# Designing a nanobody against a WSC domain-containing protein

The target is a WSC domain-containing protein from Owenia fusiformis.

Target sequence, possibly a single domain: MIPTPICLAIVFYLGCFKDRAHVAGARDMDGLGLPHGFQHQEMTIEICTNYCRTRGFKYAGVQWAYSCYCADKFGKYGNAAESACKMACKGNPNQDCGGDERNGIFLVR

Starting nanobody, numbered sequentially along the chain: QVQLQESGGGLVQAGGSLRLSCAVSGITSSDYDVYWYRQAPGKQRELVAIIESYGVTAYADSAKGRFTISRDNTKNTVYLQMDNLKPEDTAVYYCNADYRRRDYWGQGTQVTVSS

Predicted starting complex, target first:
Amino acid sequence: MIPTPICLAIVFYLGCFKDRAHVAGARDMDGLGLPHGFQHQEMTIEICTNYCRTRGFKYAGVQWAYSCYCADKFGKYGNAAESACKMACKGNPNQDCGGDERNGIFLVR
Amino acid sequence: QVQLQESGGGLVQAGGSLRLSCAVSGITSSDYDVYWYRQAPGKQRELVAIIESYGVTAYADSAKGRFTISRDNTKNTVYLQMDNLKPEDTAVYYCNADYRRRDYWGQGTQVTVSS
Repeated sequence: MIPTPICLAIVFYLGCFKDRAHVAGARDMDGLGLPHGFQHQEMTIEICTNYCRTRGFKYAGVQWAYSCYCADKFGKYGNAAESACKMACKGNPNQDCGGDERNGIFLVR
Repeated sequence: QVQLQESGGGLVQAGGSLRLSCAVSGITSSDYDVYWYRQAPGKQRELVAIIESYGVTAYADSAKGRFTISRDNTKNTVYLQMDNLKPEDTAVYYCNADYRRRDYWGQGTQVTVSS
């Protein structure tokens, strides 16, 4: 059995940040090399943050209710208002999973 | 050997200001990110602020609007300006550098805010 303290990652919310989804190669967080990120129809903050942490990335970004991006850098296009990152996560309506071209970003390392 | 040394802590009255410094030695480039964390007795360590090597900053909610992180690459030093301090800001503050996939930690500096 994996000890709970070792398996529990502490994550810190860093804010709402702009992205550019409409230009190829322009993503703010492109560590996965996937144009639409890792997508999960039951996306939660924990699914995204664990996905990025276990792959060795520093940051996780949730976007568009069900998309997840991982990277070691963020913030290329600057902050956005927190109201732009209030789209409910597909897997948990009490969590915010970013917005349209807006990443809710977490430190996951 | 990479070493981080925090300074600037101390005792301050509520509403006051302090500037913490994190002097980084043993790295000859500016290609590292720096994080300020804090830990109060009996509490889990929490992130305060981040400055990336390219100057991008982010703050925990508890720090937004009151704290400012900055870096001076000519001195290899990162600063945390803390304004409008509150007793709940009382903690040991640590800087942490992420360089070439390794974490380096300072020893911490005590900040005590009296009411």

All structures and binding effects described here are computed predictions, not measurements.

## V56F

Problem. Binder V56, in CDR2, rests against target F74 and G75. What happens when it becomes phenylalanine?

Solution. The replacement is predicted to be strongly damaging, and the starting nanobody remains the template. No reliable binding arrangement emerges, so the new contacts are unknown. The ring may be too bulky for the space valine occupies.

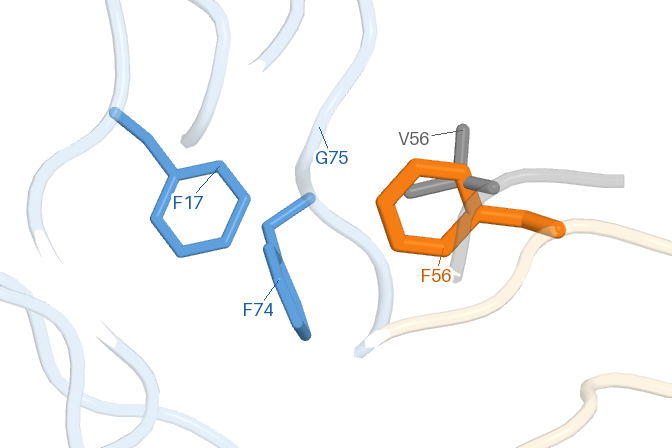
V56F near target F17, F74 and G75, with the old side chain gray, the new one orange and target residues blue. The close-ups each come from a single predicted structure, whose polar contacts are dashed; the description keeps to bonds found in a majority of the models.

## Y35A

Problem. In CDR1, binder Y35 hydrogen-bonds to target Y59 and lies against L107 and R109. How does alanine fare here?

Solution. Alanine is predicted to be damaging, so the template is unchanged. The design cannot be placed on the target with confidence, but cutting the ring back to a methyl group probably removes useful packing surface.

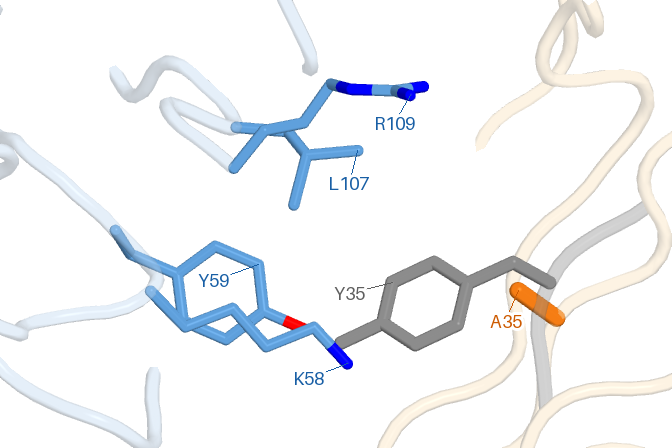
Y35A with target K58, Y59, L107 and R109.

## Y59L

Problem. The binder's own Y59, in CDR2, only grazes target Y13 and L14. What is the effect of leucine?

Solution. This replacement is predicted to be damaging and is dropped. The modelled complex is uncertain, and tyrosine's faint contacts do not explain the result. It may help support the nanobody's own structure.

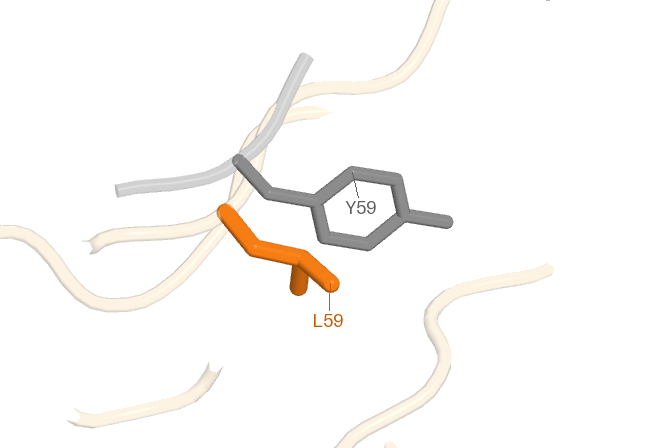
Binder replacement Y59L, with no target residue near enough to draw.

## D98Y

Problem. Binder D98, in CDR3, sits against target K58 and forms salt bridges with K58 and R109. What follows from exchanging it for tyrosine?

Solution. Tyrosine is predicted to be advantageous, and D98Y enters the template. Y98 lies against K58 and R109, whose long side chains plausibly suit an aromatic ring. Elsewhere, binder E52 gives up its packing with target F74, pairs with K58, and both touches and hydrogen-bonds to Y59. Binder D33 loses its salt bridge to target K73.

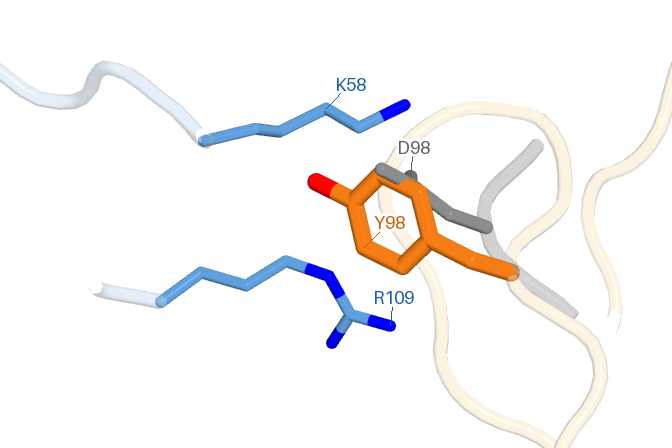
D98Y with target K58 and R109.

## D103E

Problem. CDR3 residue D103 forms a salt bridge with target R109. How does glutamate, with the same charge and one more methylene, compare?

Solution. It is predicted to be strongly damaging, and the template keeps D103. There is no dependable model of the new contacts. Since the charge is unchanged, the reach or flexibility of the side chain probably matters.

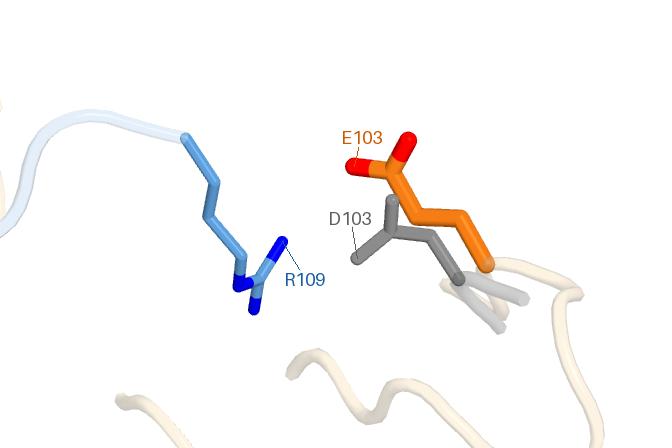
D103E laid onto the template's pose, with target R109.

## Y35N

Problem. Binder Y35 still hydrogen-bonds to target Y59 and touches L107 and R109. What does the smaller, polar asparagine do at this CDR1 site?

Solution. Asparagine is predicted to be strongly damaging and is not kept. The design finds no convincing position on the target. Together with Y35A, this suggests that the site needs the ring's bulk, which a small hydrogen-bonding group cannot supply.

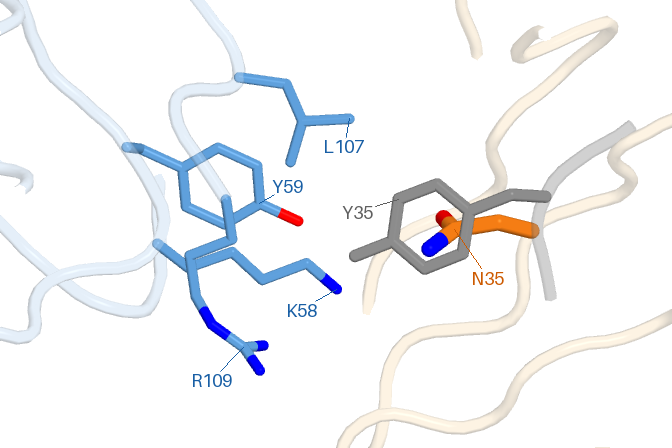
Y35N with target K58, Y59, L107 and R109.

## E52N

Problem. In CDR2, binder E52 forms a salt bridge with target K58 and rests on target Y59, to which it also hydrogen-bonds. What comes of a shorter, neutral asparagine?

Solution. The replacement is predicted to be advantageous, so E52N joins D98Y in the template. The binder shifts, and N52 settles against target F74 and hydrogen-bonds to its backbone. A short amide seems well suited to that close approach.

Binder D31 gains a salt bridge to target K73, and binder D33 trades its salt bridge with target K58 for a hydrogen bond to Y59. Binder Y35 moves from target R109 to K58, while binder Y37 leaves target F12. The benefit may therefore come from the whole rearrangement.

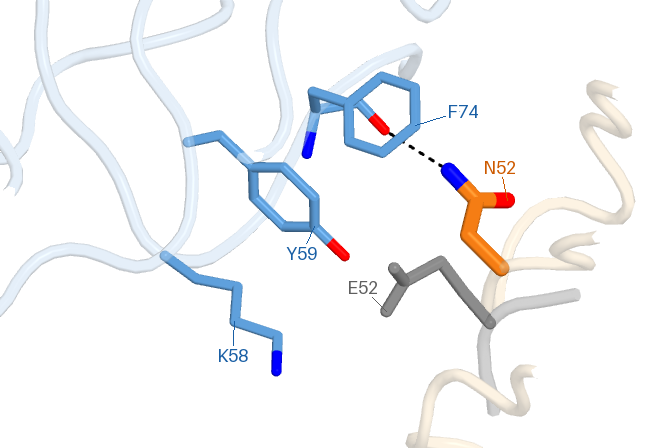
E52N with target K58, Y59 and F74.

## D33E

Problem. Binder D33, in CDR1, now hydrogen-bonds to target Y59. What happens if it is lengthened to glutamate?

Solution. The longer acid is predicted to be damaging, and D33 stays. E33 keeps the hydrogen bond and adds packing against Y59, but binder I50 and N52 both lose their packing with target F74. The extra length may push CDR2 away from that ring.

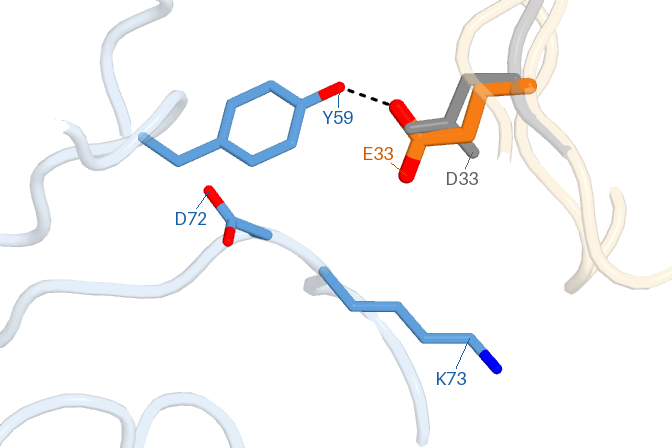
D33E with target Y59, D72 and K73.

## R101N

Problem. Binder R101, in CDR3, hydrogen-bonds to the backbone of target G56 and lies against D72 in a salt bridge. How does asparagine perform?

Solution. It is predicted to be damaging, so the template retains arginine. N101 scarcely reaches target D72, and binder Y98 loses its hydrogen bond to the same residue, although binder V56 gains contact with target G75. Arginine's length and positive charge probably both help it engage this acidic spot.

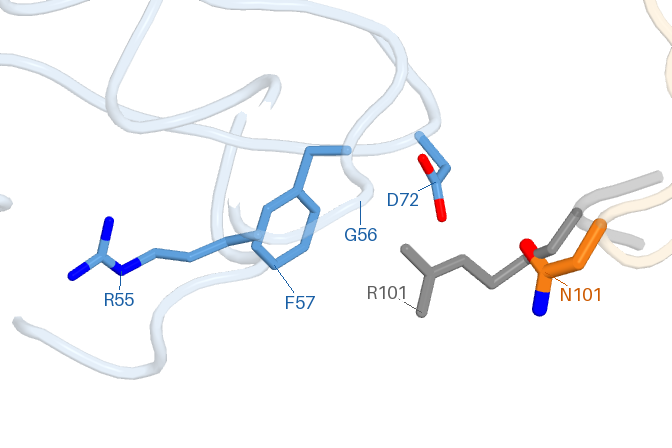
R101N with target R55, G56, F57 and D72.

## D31T

Problem. CDR1 residue D31 makes a salt bridge with target K73. What does threonine change?

Solution. This design's replacement is predicted to be damaging and is set aside. T31 has no lasting contact with the target, and binder D103 also loses its salt bridge to target R109. The charge pair at position 31 may steady the binder's overall orientation.

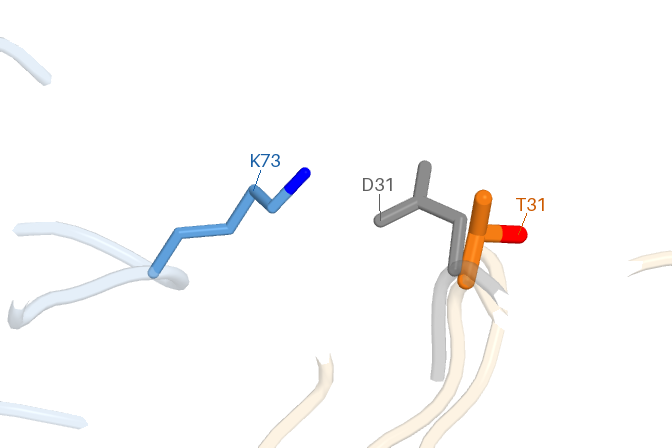
D31T with target K73.

## Y98E

Problem. In the current template, CDR3 residue Y98 lies against target K58 and D72 and hydrogen-bonds to D72. How does glutamate compare?

Solution. Glutamate is predicted to be strongly damaging, and Y98 remains. E98 touches target K58 and forms a salt bridge with it, but does not engage D72. K58 also gains a salt bridge with binder D33, loses one with binder D103, and hydrogen-bonds to binder Y35 instead of packing against it. An acid probably suits the lysine but not the nearby target D72, whereas tyrosine can serve both.

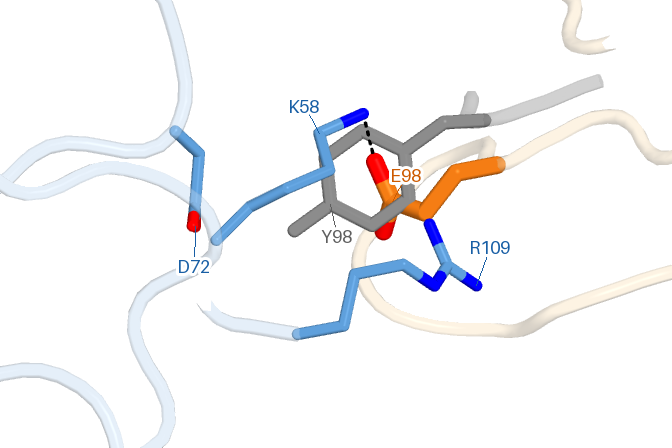
Y98E with target K58, D72 and R109.

## A58L

Problem. Binder A58, in CDR2, touches target L14. What is the effect of a larger hydrophobic side chain?

Solution. Leucine is predicted to be damaging, and the template keeps alanine. L58 reaches target F17 and F74 as well as L14, but binder I50, N52 and V56 all lose their packing against F74. It seems to act as a wedge, gaining contacts at its neighbours' expense.

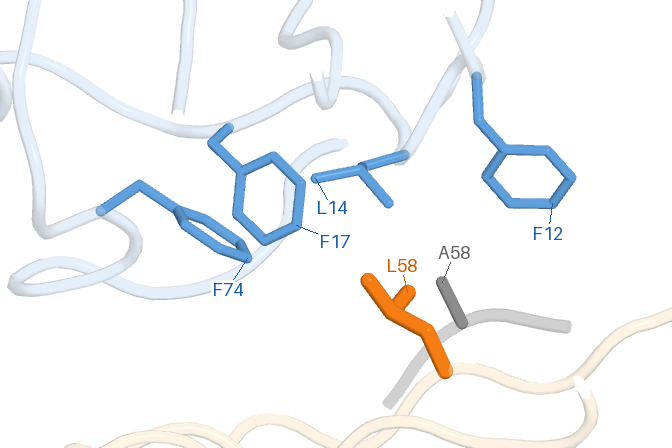
A58L with target F12, L14, F17 and F74.

## Y54M

Problem. CDR2 residue Y54 stretches across target K73, F74, G75 and K76. What happens with methionine in its place?

Solution. The exchange is predicted to be damaging and is not carried forward. M54 touches only K76. A broad, rigid ring probably covers this target loop better than a narrow, flexible chain.

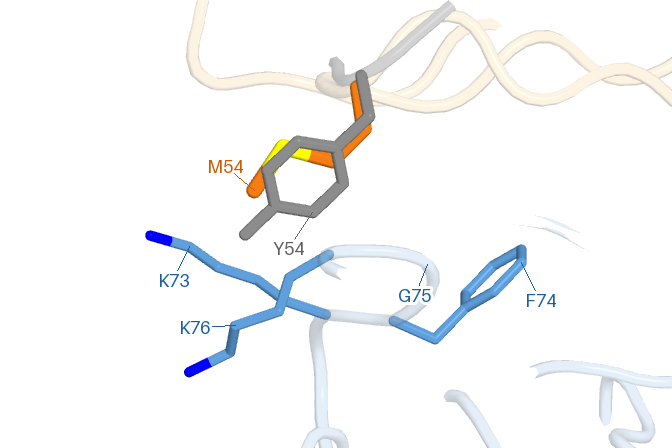
Y54M with target K73, F74, G75 and K76.

## N52L

Problem. Binder N52, in CDR2, rests on target F74 and hydrogen-bonds to its backbone. How does leucine, similar in shape but nonpolar, fare?

Solution. Leucine is predicted to be strongly damaging, so N52 stays. L52 still touches F74, but its side chain cannot make the hydrogen bond, and the binder shifts. Binder Y54 takes up a bond to the F74 backbone while leaving target G75, and binder L47 and V56 gain contact with target L107 and G75, respectively. In CDR1, D31 loses its salt bridge to target K73 and D33 its hydrogen bond to target Y59. The amide likely holds an alignment on which these polar contacts depend.

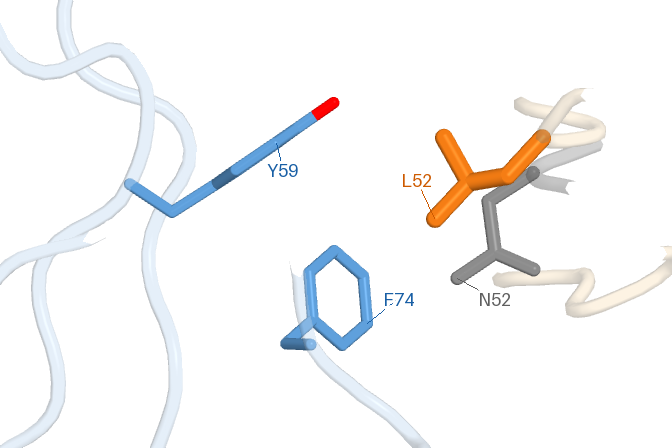
N52L with target Y59 and F74.

## I50P

Problem. Binder I50, at the start of CDR2, sits against target F74. What does proline do there?

Solution. It is predicted to be strongly damaging, leaving the template as it is. P50 contacts target F12 rather than F74. Besides giving up that packing, proline restricts the backbone and lacks an amide hydrogen, so it may distort the strand leading into the loop.

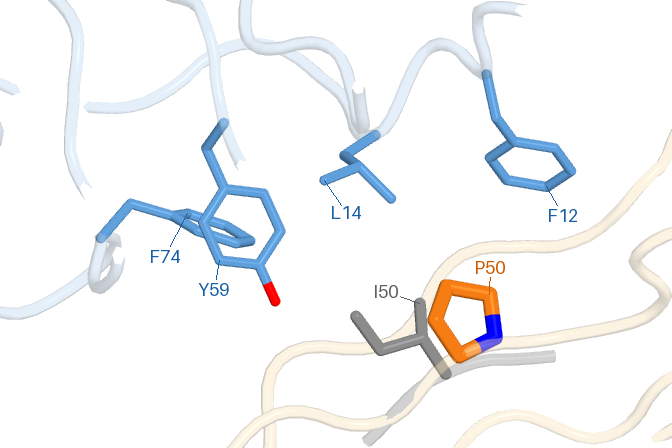
I50P with target F12, L14, Y59 and F74.

## Y35F

Problem. CDR1 residue Y35 now lies against target K58 and L107 and hydrogen-bonds to target Y59. What follows from removing only its hydroxyl?

Solution. Phenylalanine is predicted to be advantageous, and Y35F is added to the template. F35 keeps the contacts with K58 and L107 without the hydrogen bond. With the alanine and asparagine results, this points to the ring as the useful part. Burying the hydroxyl may cost more than its bond repays, though the contacts alone do not explain the gain.

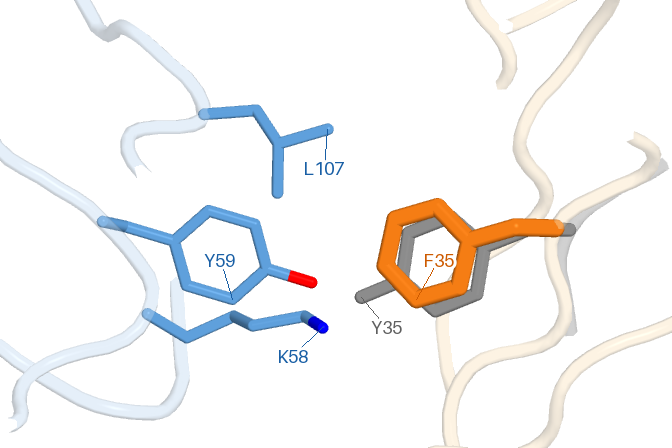
Y35F with target K58, Y59 and L107.

## Y98D

Problem. Binder Y98 now touches target K58, D72 and R109, hydrogen-bonding to the latter two. How does the original aspartate fare at this CDR3 site in its changed surroundings?

Solution. The reversion is predicted to be strongly damaging, and tyrosine is kept. D98 engages only target K58, through packing and a salt bridge. Binder D33 gains a salt bridge to K58 and binder V56 touches target G75. However, K58 loses its packing with binder F35 and its salt bridge with binder D103, and binder R101 no longer packs against target D72. As with glutamate, an acid seems unable to span this patch of mixed charges.

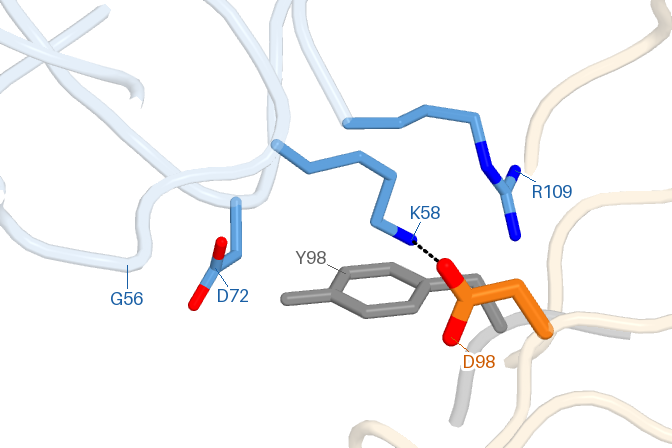
Y98D with target G56, K58, D72 and R109.

## Y35F, E52N and D98Y together

The best design carries these three replacements and is predicted to be strongly advantageous relative to the starting nanobody, with a confidently modelled interface.

Final sequence: QVQLQESGGGLVQAGGSLRLSCAVSGITSSDYDVFWYRQAPGKQRELVAIINSYGVTAYADSAKGRFTISRDNTKNTVYLQMDNLKPEDTAVYYCNAYYRRRDYWGQGTQVTVSS

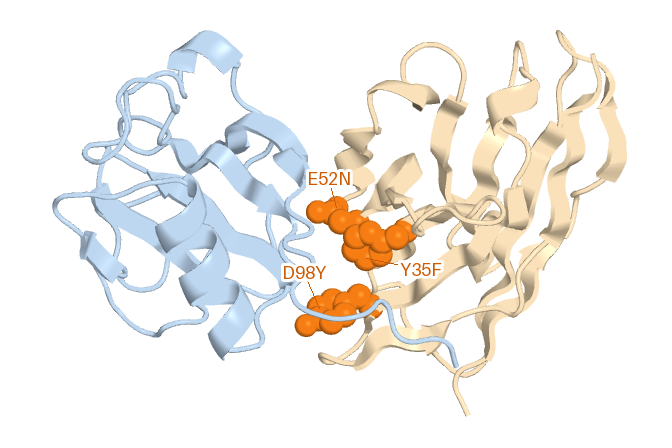
The whole final complex, with the target pale blue, the binder pale orange and the side chains of F35, N52 and Y98 as orange spheres.

## What this target wants from a binder

Around target K58, the predictions favor aromatic side chains. Binder position 35 does best with phenylalanine against target K58 and L107. Position 98 does best with tyrosine, which packs along target K58, D72 and R109 and hydrogen-bonds to D72 and R109.

Around target F74, they favor a closely fitted CDR2: hydrophobic I50, a short amide at 52 to bond with the target backbone, a broad ring at 54, and compact residues at 56 and 58. The preferred charged residues are aspartates at binder positions 31 (facing target K73), 33 (facing Y59) and 103 (facing K58 and R109), and arginine at 101 (facing D72).

The predictions argue against acids at binder position 98, small residues at 35, longer acids at 33 and 103, added bulk at 56 and 58, proline at 50, and leucine at 52 or 59. On this surface, a new salt bridge or extra packing is expected to help only if the neighbouring residues can still fit well.